A phenylalanine on one of the target's helices is the landmark of this site, which also takes in a neighbouring strand and several loops. The target is phosphopantetheine adenylyltransferase from Chloroflexus aurantiacus, an enzyme of coenzyme A biosynthesis, and the binder is a 63-residue minibinder. Nothing here is measured: the structures are computed, and each replacement's effect is inferred from the predicted interface.

Target sequence: MRIAIYPGSFDPVTYAHLDIARRATRIFDRVIMAVFDRPQKRLLFSTAERLQLLQAVTADLVNVEATSYEMLTVEFARQVGACAIVRGLRAGSDFEAEFQMAQVNQTIDPNIEVVVLMAGRQFAHISSTAVREMASLGRDPVEFTPPVVVAALREKFAQRG

Starting binder: MAQIVFERLVEYGLDPEKFALGLAANRITAILDDGAAFAVSITGKTANEVADEQYRKIDEYRQ

In silico complex, binder last:
Amino acid sequence: MRIAIYPGSFDPVTYAHLDIARRATRIFDRVIMAVFDRPQKRLLFSTAERLQLLQAVTADLVNVEATSYEMLTVEFARQVGACAIVRGLRAGSDFEAEFQMAQVNQTIDPNIEVVVLMAGRQFAHISSTAVREMASLGRDPVEFTPPVVVAALREKFAQRG
Amino acid sequence: MAQIVFERLVEYGLDPEKFALGLAANRITAILDDGAAFAVSITGKTANEVADEQYRKIDEYRQ
């Protein structure tokens, strides 16, 4: 069984993230979308909220699951028996940064690769930053993220004001 | 290096949305949508040499 982790903040999850996760299931038997649990002031959603939303939007994806972690990504990969860390890139992204990260990771565990997938053209404009920005200005990002996430965004910004 | 390998494989005709690159300290692996994987050592090689070797393995697999 080949297991990959797909780490990220997922603040919040978007259709671009889901596309990468779905494509990764063609390569790996299990894909674990892993929310990094770090107390940072710049995140919109708590770790629990981000995990909850991720679980909701992946419920219908075969062989995709969600969890959180609070250690080095490569150490978490080892802990769950993963052979790979999945990353999504957009056109114009810097493969060298991912390659350098793979070299650092291999200092810690030589058995774990970074596997890079290029975002589909239909998802290239979708980011969590764009989603948060649209919602903060009162615009539901319905084209960028699933309805349950749109609802959570409306609720979050209603609480702020 | 990895950028050049990716670009060269696309130039050879691979769909950039239908393969992945596995990146490791001393190797790059091209991974097709069917899960077929083609690892190439990068030690002592240029990016073009890696890409050419990568494509040769893929071409042999596909006939």

Each mutant is made from and compared with the incumbent, the best design so far. Replacements are always in the binder.

## Mutant 1

Binder loop residue E17 lies against target G120 and hydrogen-bonds to target R23 and R121. I42 meets target F99, while P16 and L32 only graze the target. What does P16D/E17M/L32A/I42F do?

Result: A large reduction in affinity is expected. No reliable binding mode emerges, and no single replacement can be blamed.

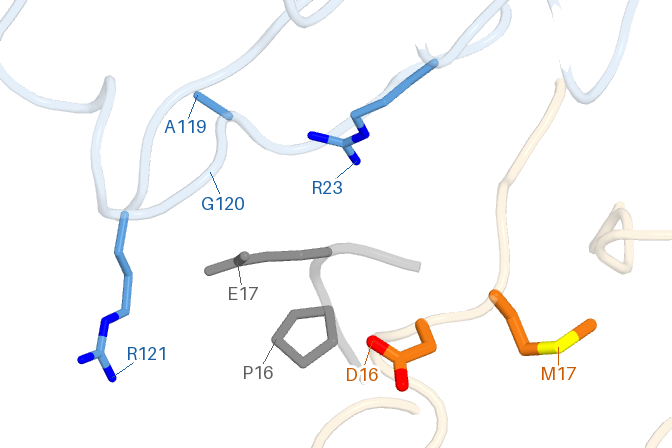
E17M and P16D laid onto the earlier pose near target R23, G120 and R121, with old side chains gray, new ones orange and target residues blue. Here and below, any dashes link polar atoms that lie close in one sampled model; the discussion ignores those that don't recur across predictions.

## Mutant 2

Q3, in the binder's first helix, rests on target F95, E17 contacts the target's G120 loop, and N26 has no lasting partner. How does Q3K/E17Q/N26Y fare?

Result: It is expected to reduce affinity sharply. Its placement is uncertain, so contacts offer no explanation.

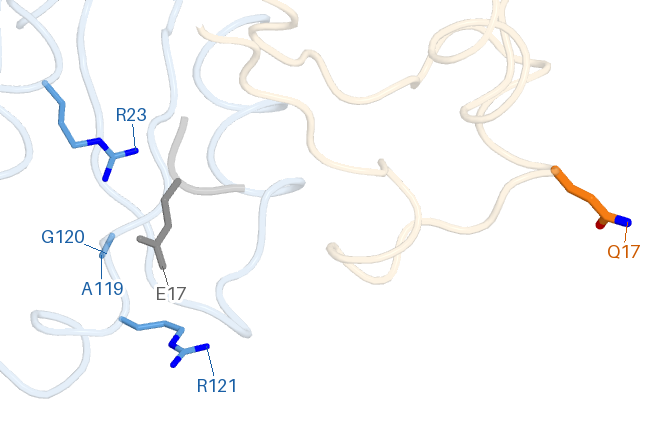
E17Q laid onto the earlier pose near target R23, G120 and R121.

## Mutant 3

Q3 touches target F95, binder loop residue D33 forms a salt bridge with target R26, and I42 meets target F99. What follows from Q3W/D33N/I42V?

Result: Affinity is expected to fall. W3 spreads over target G92, F95 and M118, with a backbone hydrogen bond to target E96. However, neutral N33 loses the salt bridge, shorter V42 hardly reaches F99, and binder T29 loses its hydrogen bond to target E113. These losses may outweigh the tryptophan's added surface.

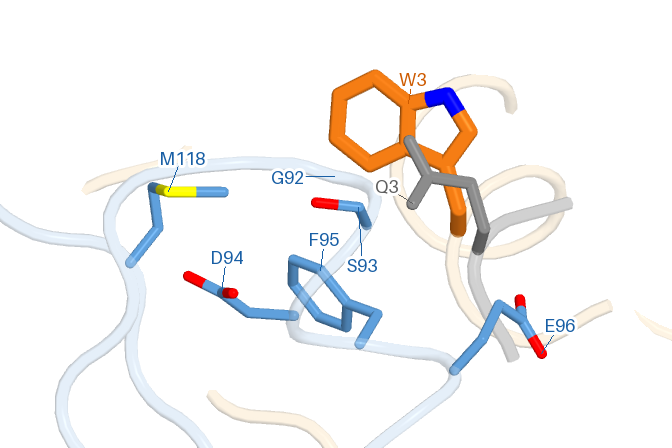
Q3W with target G92, F95, E96 and M118.

## Mutant 4

In the binder's second strand, R27 forms a salt bridge with target E113 and L32 brushes target I27. Binder G35 grazes target R26. What is the effect of R27Y/L32Y/G35T?

Result: The mutant is expected to reduce affinity greatly and has no dependable placement. Lost charge pairing or added bulk could be responsible.

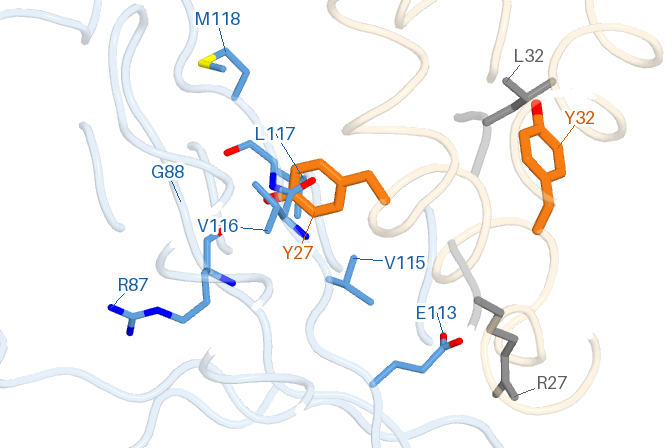
L32Y and R27Y laid onto the earlier pose near target E113, V115 and L117.

## Mutant 5

A20, in the binder's first strand, sits against target L117. How does the larger hydrophobic side chain of A20L fare?

Result: A steep drop in affinity is expected, and the docking becomes uncertain. There is probably too little room for leucine where the binder and target strands meet.

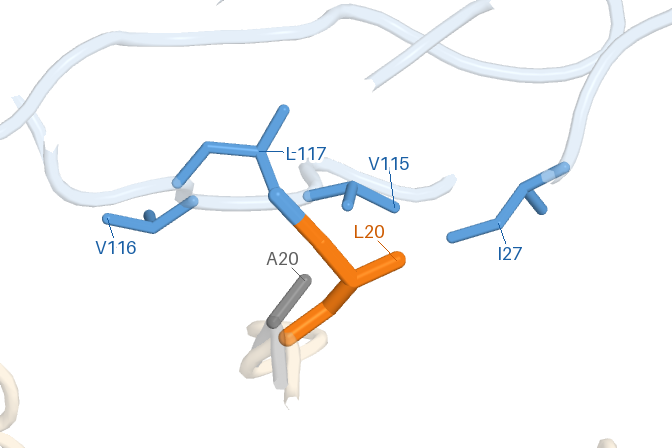
A20L with target I27, V115, V116 and L117.

## Mutant 6

Binder L23 nestles among target E98, F99 and V116, its backbone pairing with target V114. A24 skims the target, and N26 and A39 make no regular contact. What does L23F/A24P/N26D/A39P do?

Result: These replacements are expected to reduce affinity. F23 keeps leucine's contacts and adds target A102 and Q106, and P24 touches target E113, but binder T29 loses its bond to E113. Proline lacks a backbone NH, so placing it in strands may strain the binder's sheet.

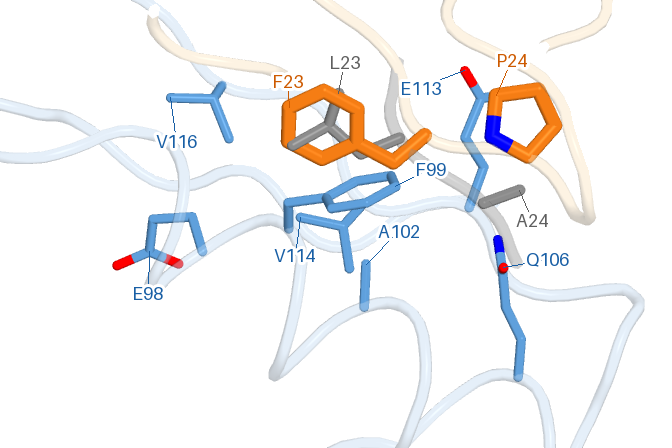
L23F and A24P with target E98, F99, A102, E113 and V116.

## Mutant 7

Binder A24 lightly touches target F99, A102, Q106 and E113, while Y12 and D34 have no stable partner. What comes of Y12H/A24K/D34E?

Result: This combination is expected to enhance affinity and becomes the incumbent. K24 lies against target E113, and binder L21 gains contact with target F95. A positive side chain plausibly suits its acidic neighbour, although its share of the gain is not isolated.

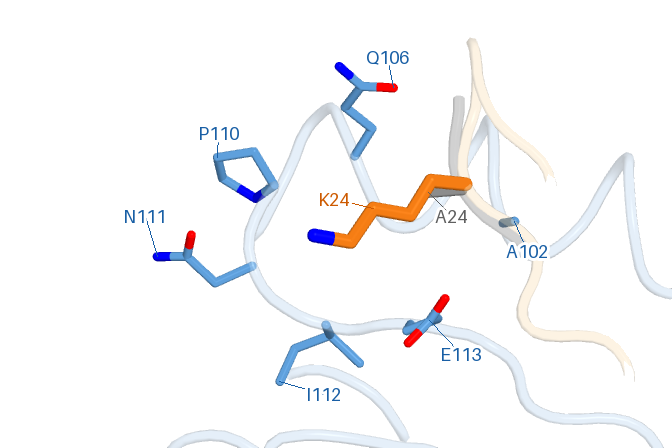
A24K with target Q106, P110 and E113.

## Mutant 8

Binder F6 covers target F95 and M118, and P16 grazes target R23 and M118. L21 and L23 pair with the target strand and touch F95 and F99, respectively. How does F6V/P16L/L21Q/L23F compare?

Result: Much lower affinity is expected, with no trustworthy pose. A smaller residue at 6 and a polar one at 21 may both weaken the hydrophobic cover over F95.

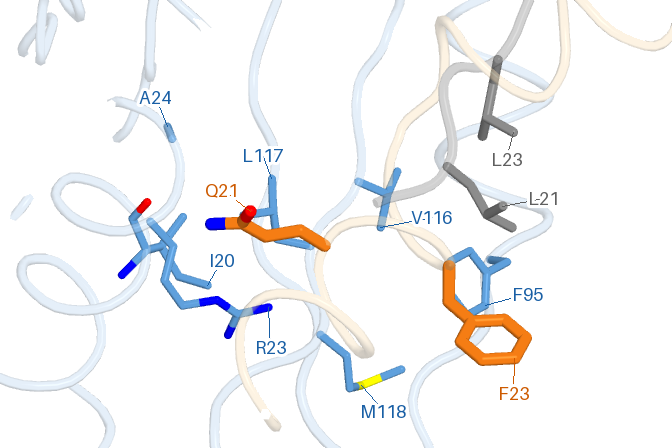
L23F and L21Q laid onto the earlier pose near target F95, V116 and M118.

## Mutant 9

Binder F6 rests on target F95 and M118, N26 brushes target Q106, and I4 and S41 lack consistent contacts. What does I4E/F6Y/N26D/S41P do?

Result: Affinity is expected to rise, and all four replacements are carried forward. Y6 preserves the aromatic contacts. Binder P16 gains a backbone hydrogen bond to target R23, and K24 bonds to the backbone of target P110, though L21 leaves F95. These gains lie away from the replaced residues, so the cause is unclear.

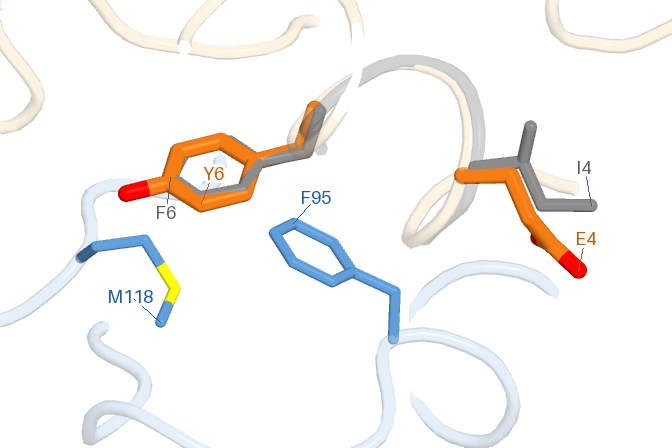
F6Y and I4E with target F95 and M118.

## Mutant 10

Binder Y6 lies over target F95 and M118, E17 meets target G120 and R121, and the backbone of L21 pairs with target V116. What is the effect of Y6I/E17L/L21A?

Result: It is expected to reduce affinity severely, leaving the complex poorly defined. Removing the ring and shortening L21 may strip away too much hydrophobic surface.

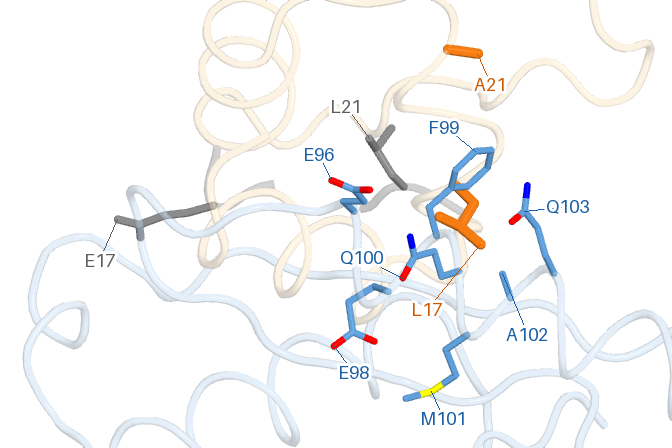
E17L and L21A laid onto the earlier pose, with target E96, E98, F99 and A102.

## Mutant 11

The backbone of binder P16 hydrogen-bonds to target R23, A20 abuts target L117, and I42 touches target F99. How does P16A/A20S/I42S fare?

Result: A major loss of affinity is expected, without a settled binding mode. Polar serines probably suit these hydrophobic partners poorly, and the loop may also miss its proline.

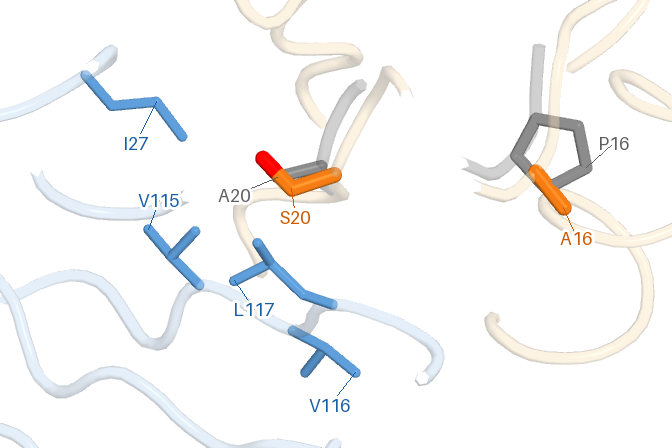
A20S and P16A with target I27, V115, V116 and L117.

## Mutant 12

Binder A2 touches target F95, and L23 sits by target E98, F99 and V116. D33 and E34 hold target R26 through a salt bridge and a backbone bond, respectively. What follows from A2V/L23K/D33Q/E34D?

Result: Affinity is expected to fall steeply, and the binder cannot be placed reliably. Putting a charge in leucine's largely hydrophobic niche and neutralising D33 are both plausible causes.

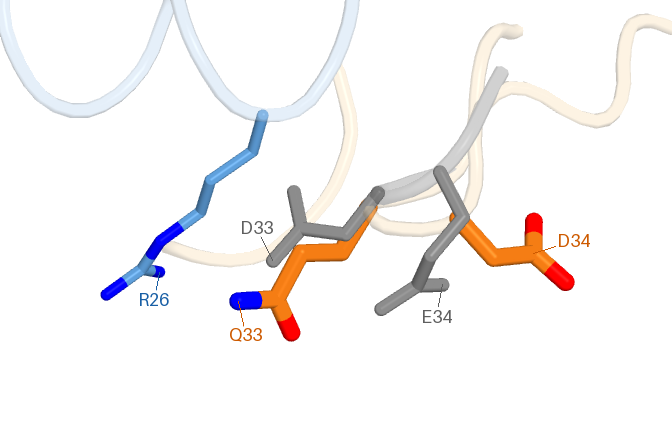
D33Q and E34D laid onto the earlier pose near target R26.

## Mutant 13

Binder E17 lies against target G120 and hydrogen-bonds to the backbone of target R121. What does E17Q do alone?

Result: Affinity is expected to stay about the same, so the incumbent remains. Q17 keeps the G120 contact and has a backbone bond to target R23, but none to R121. The charge seems dispensable, suggesting that mutant 2's drop involved its other replacements.

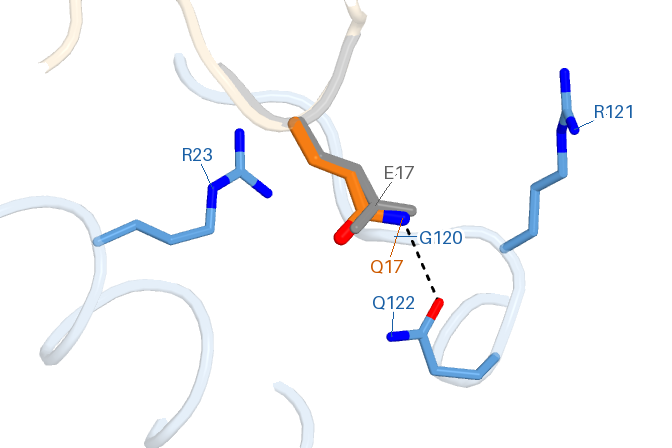
E17Q with target R23, G120, R121 and Q122.

## Mutant 14

What if the same glutamate, beside target G120 and R121, becomes aromatic through E17Y?

Result: Little change in affinity is expected, and E17 stays. Y17 stretches along target M118 through R121, and its backbone bonds to target R23, while binder P16 loses its bond to R23. Gains and losses may cancel at this apparently tolerant position.

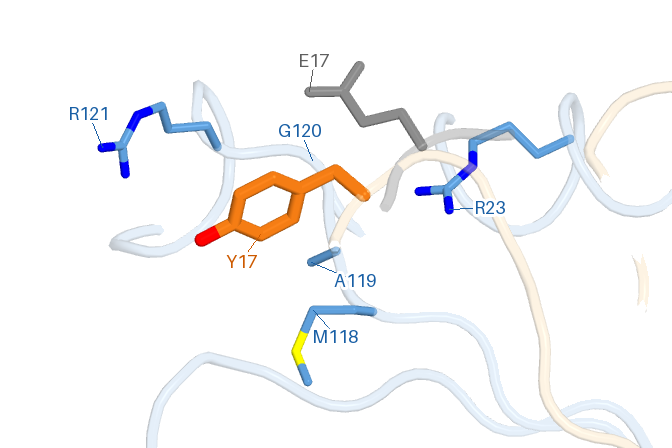
E17Y with target R23, M118, A119, G120 and R121.

## Mutant 15

Binder Y6 covers target F95 and M118, K24 reaches target P110 and E113, and I31 rests on target I27 and V115. How does Y6N/K24G/I31D compare?

Result: The mutant is expected to reduce affinity drastically, and no clear pose is found. Polar groups replace two hydrophobic contacts, and glycine may loosen the first strand, so several causes are possible.

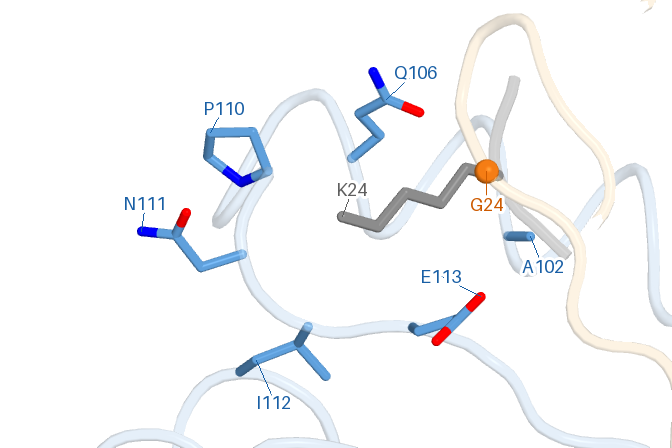
K24G laid onto the earlier pose near target Q106, P110 and E113.

## Mutant 16

P16, in the loop before the binder's first strand, bonds through its backbone to target R23. What does P16A do alone?

Result: It is expected to reduce affinity. A16 only skims target R23 and M118, and binder T29 loses its bond to target E113. Proline's ring probably holds the loop in a shape that fits.

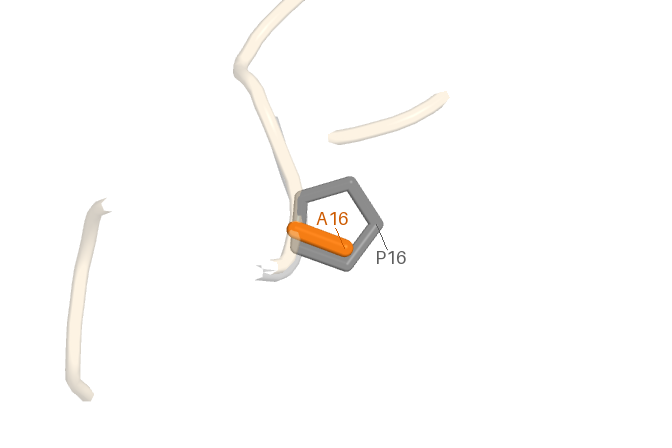
P16A, with no target residue close enough to be drawn.

## Mutant 17

T43 sits in a binder loop beside I42 and has no persistent target contact. What is the effect of T43E?

Result: Enhanced affinity is expected, making this the incumbent. E43 also has no regular partner, although binder L21 regains target F95. Direct contacts do not explain the gain, which may be indirect.

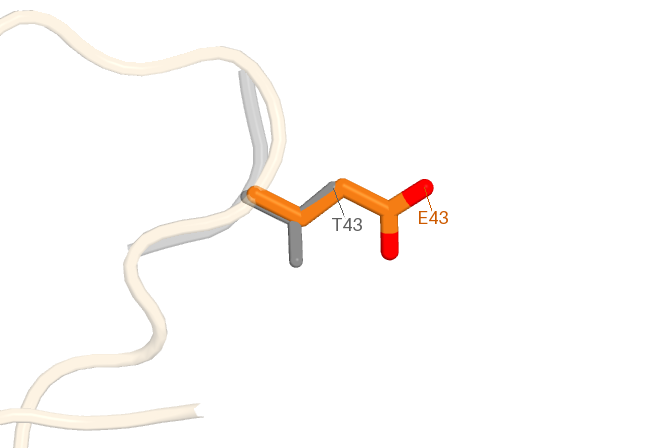
T43E, with no target residue near enough to be shown.

## Mutant 18

Y6, on the binder's first helix, spans target F95 and M118. How does Y6V fare alone?

Result: This one replacement is expected to reduce affinity greatly. V6 still touches F95 but no longer M118, and binder P16 loses its bond to target R23. An aromatic ring seems necessary to bridge both residues, consistent with the drops in every mutant carrying valine, isoleucine or asparagine here.

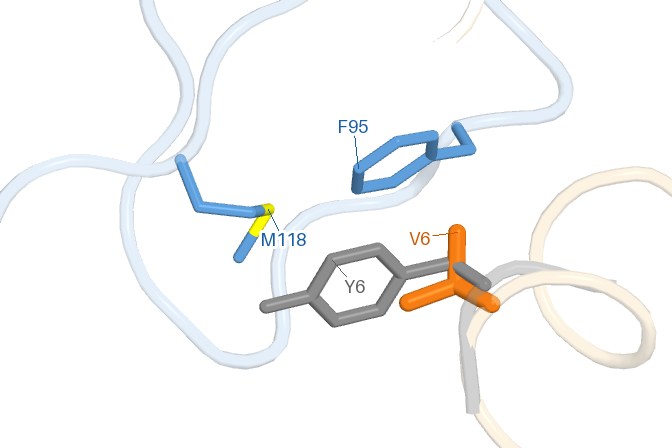
Y6V with target F95 and M118.

## What the target wants

The best design is mutant 17, which carries I4E/F6Y/Y12H/A24K/N26D/D34E/S41P/T43E and is predicted to bind far better than the start, with a confidently modelled interface.

Final binder: MAQEVYERLVEHGLDPEKFALGLKADRITAILDEGAAFAVPIEGKTANEVADEQYRKIDEYRQ

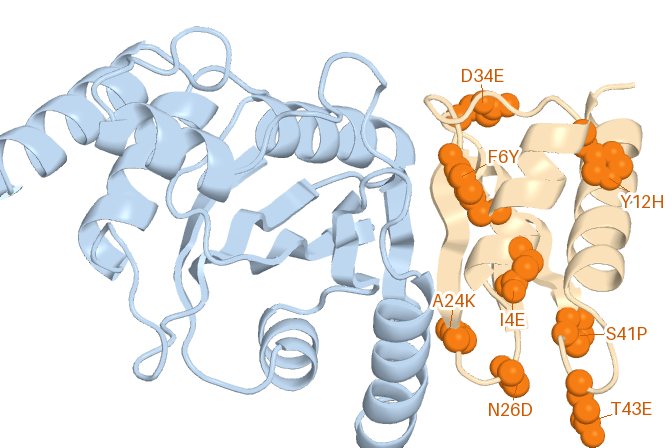
The final complex, with the target pale blue, the binder pale orange and side chains that differ from the start as orange spheres.

The predictions favor a binder strand that pairs with target V114 and V116, flanked by hydrophobic contacts. Single replacements give the clearest guidance: an aromatic ring at binder position 6 over target F95 and M118, a small alanine at 20 against target L117, and proline at 16. Position 17 accepts glutamate, glutamine or tyrosine, and glutamate is preferred to threonine at 43.

With less certainty, because they were only changed in groups, the predictions favor leucines at binder positions 21 and 23 and isoleucines at 31 and 42, facing target F95, F99, V116, I27 and V115. At the edges, they favor binder K24 beside target E113 and binder D33 paired with target R26. They weigh against shrinking the ring at 6, adding bulk at 20, and putting polar side chains into the hydrophobic contacts.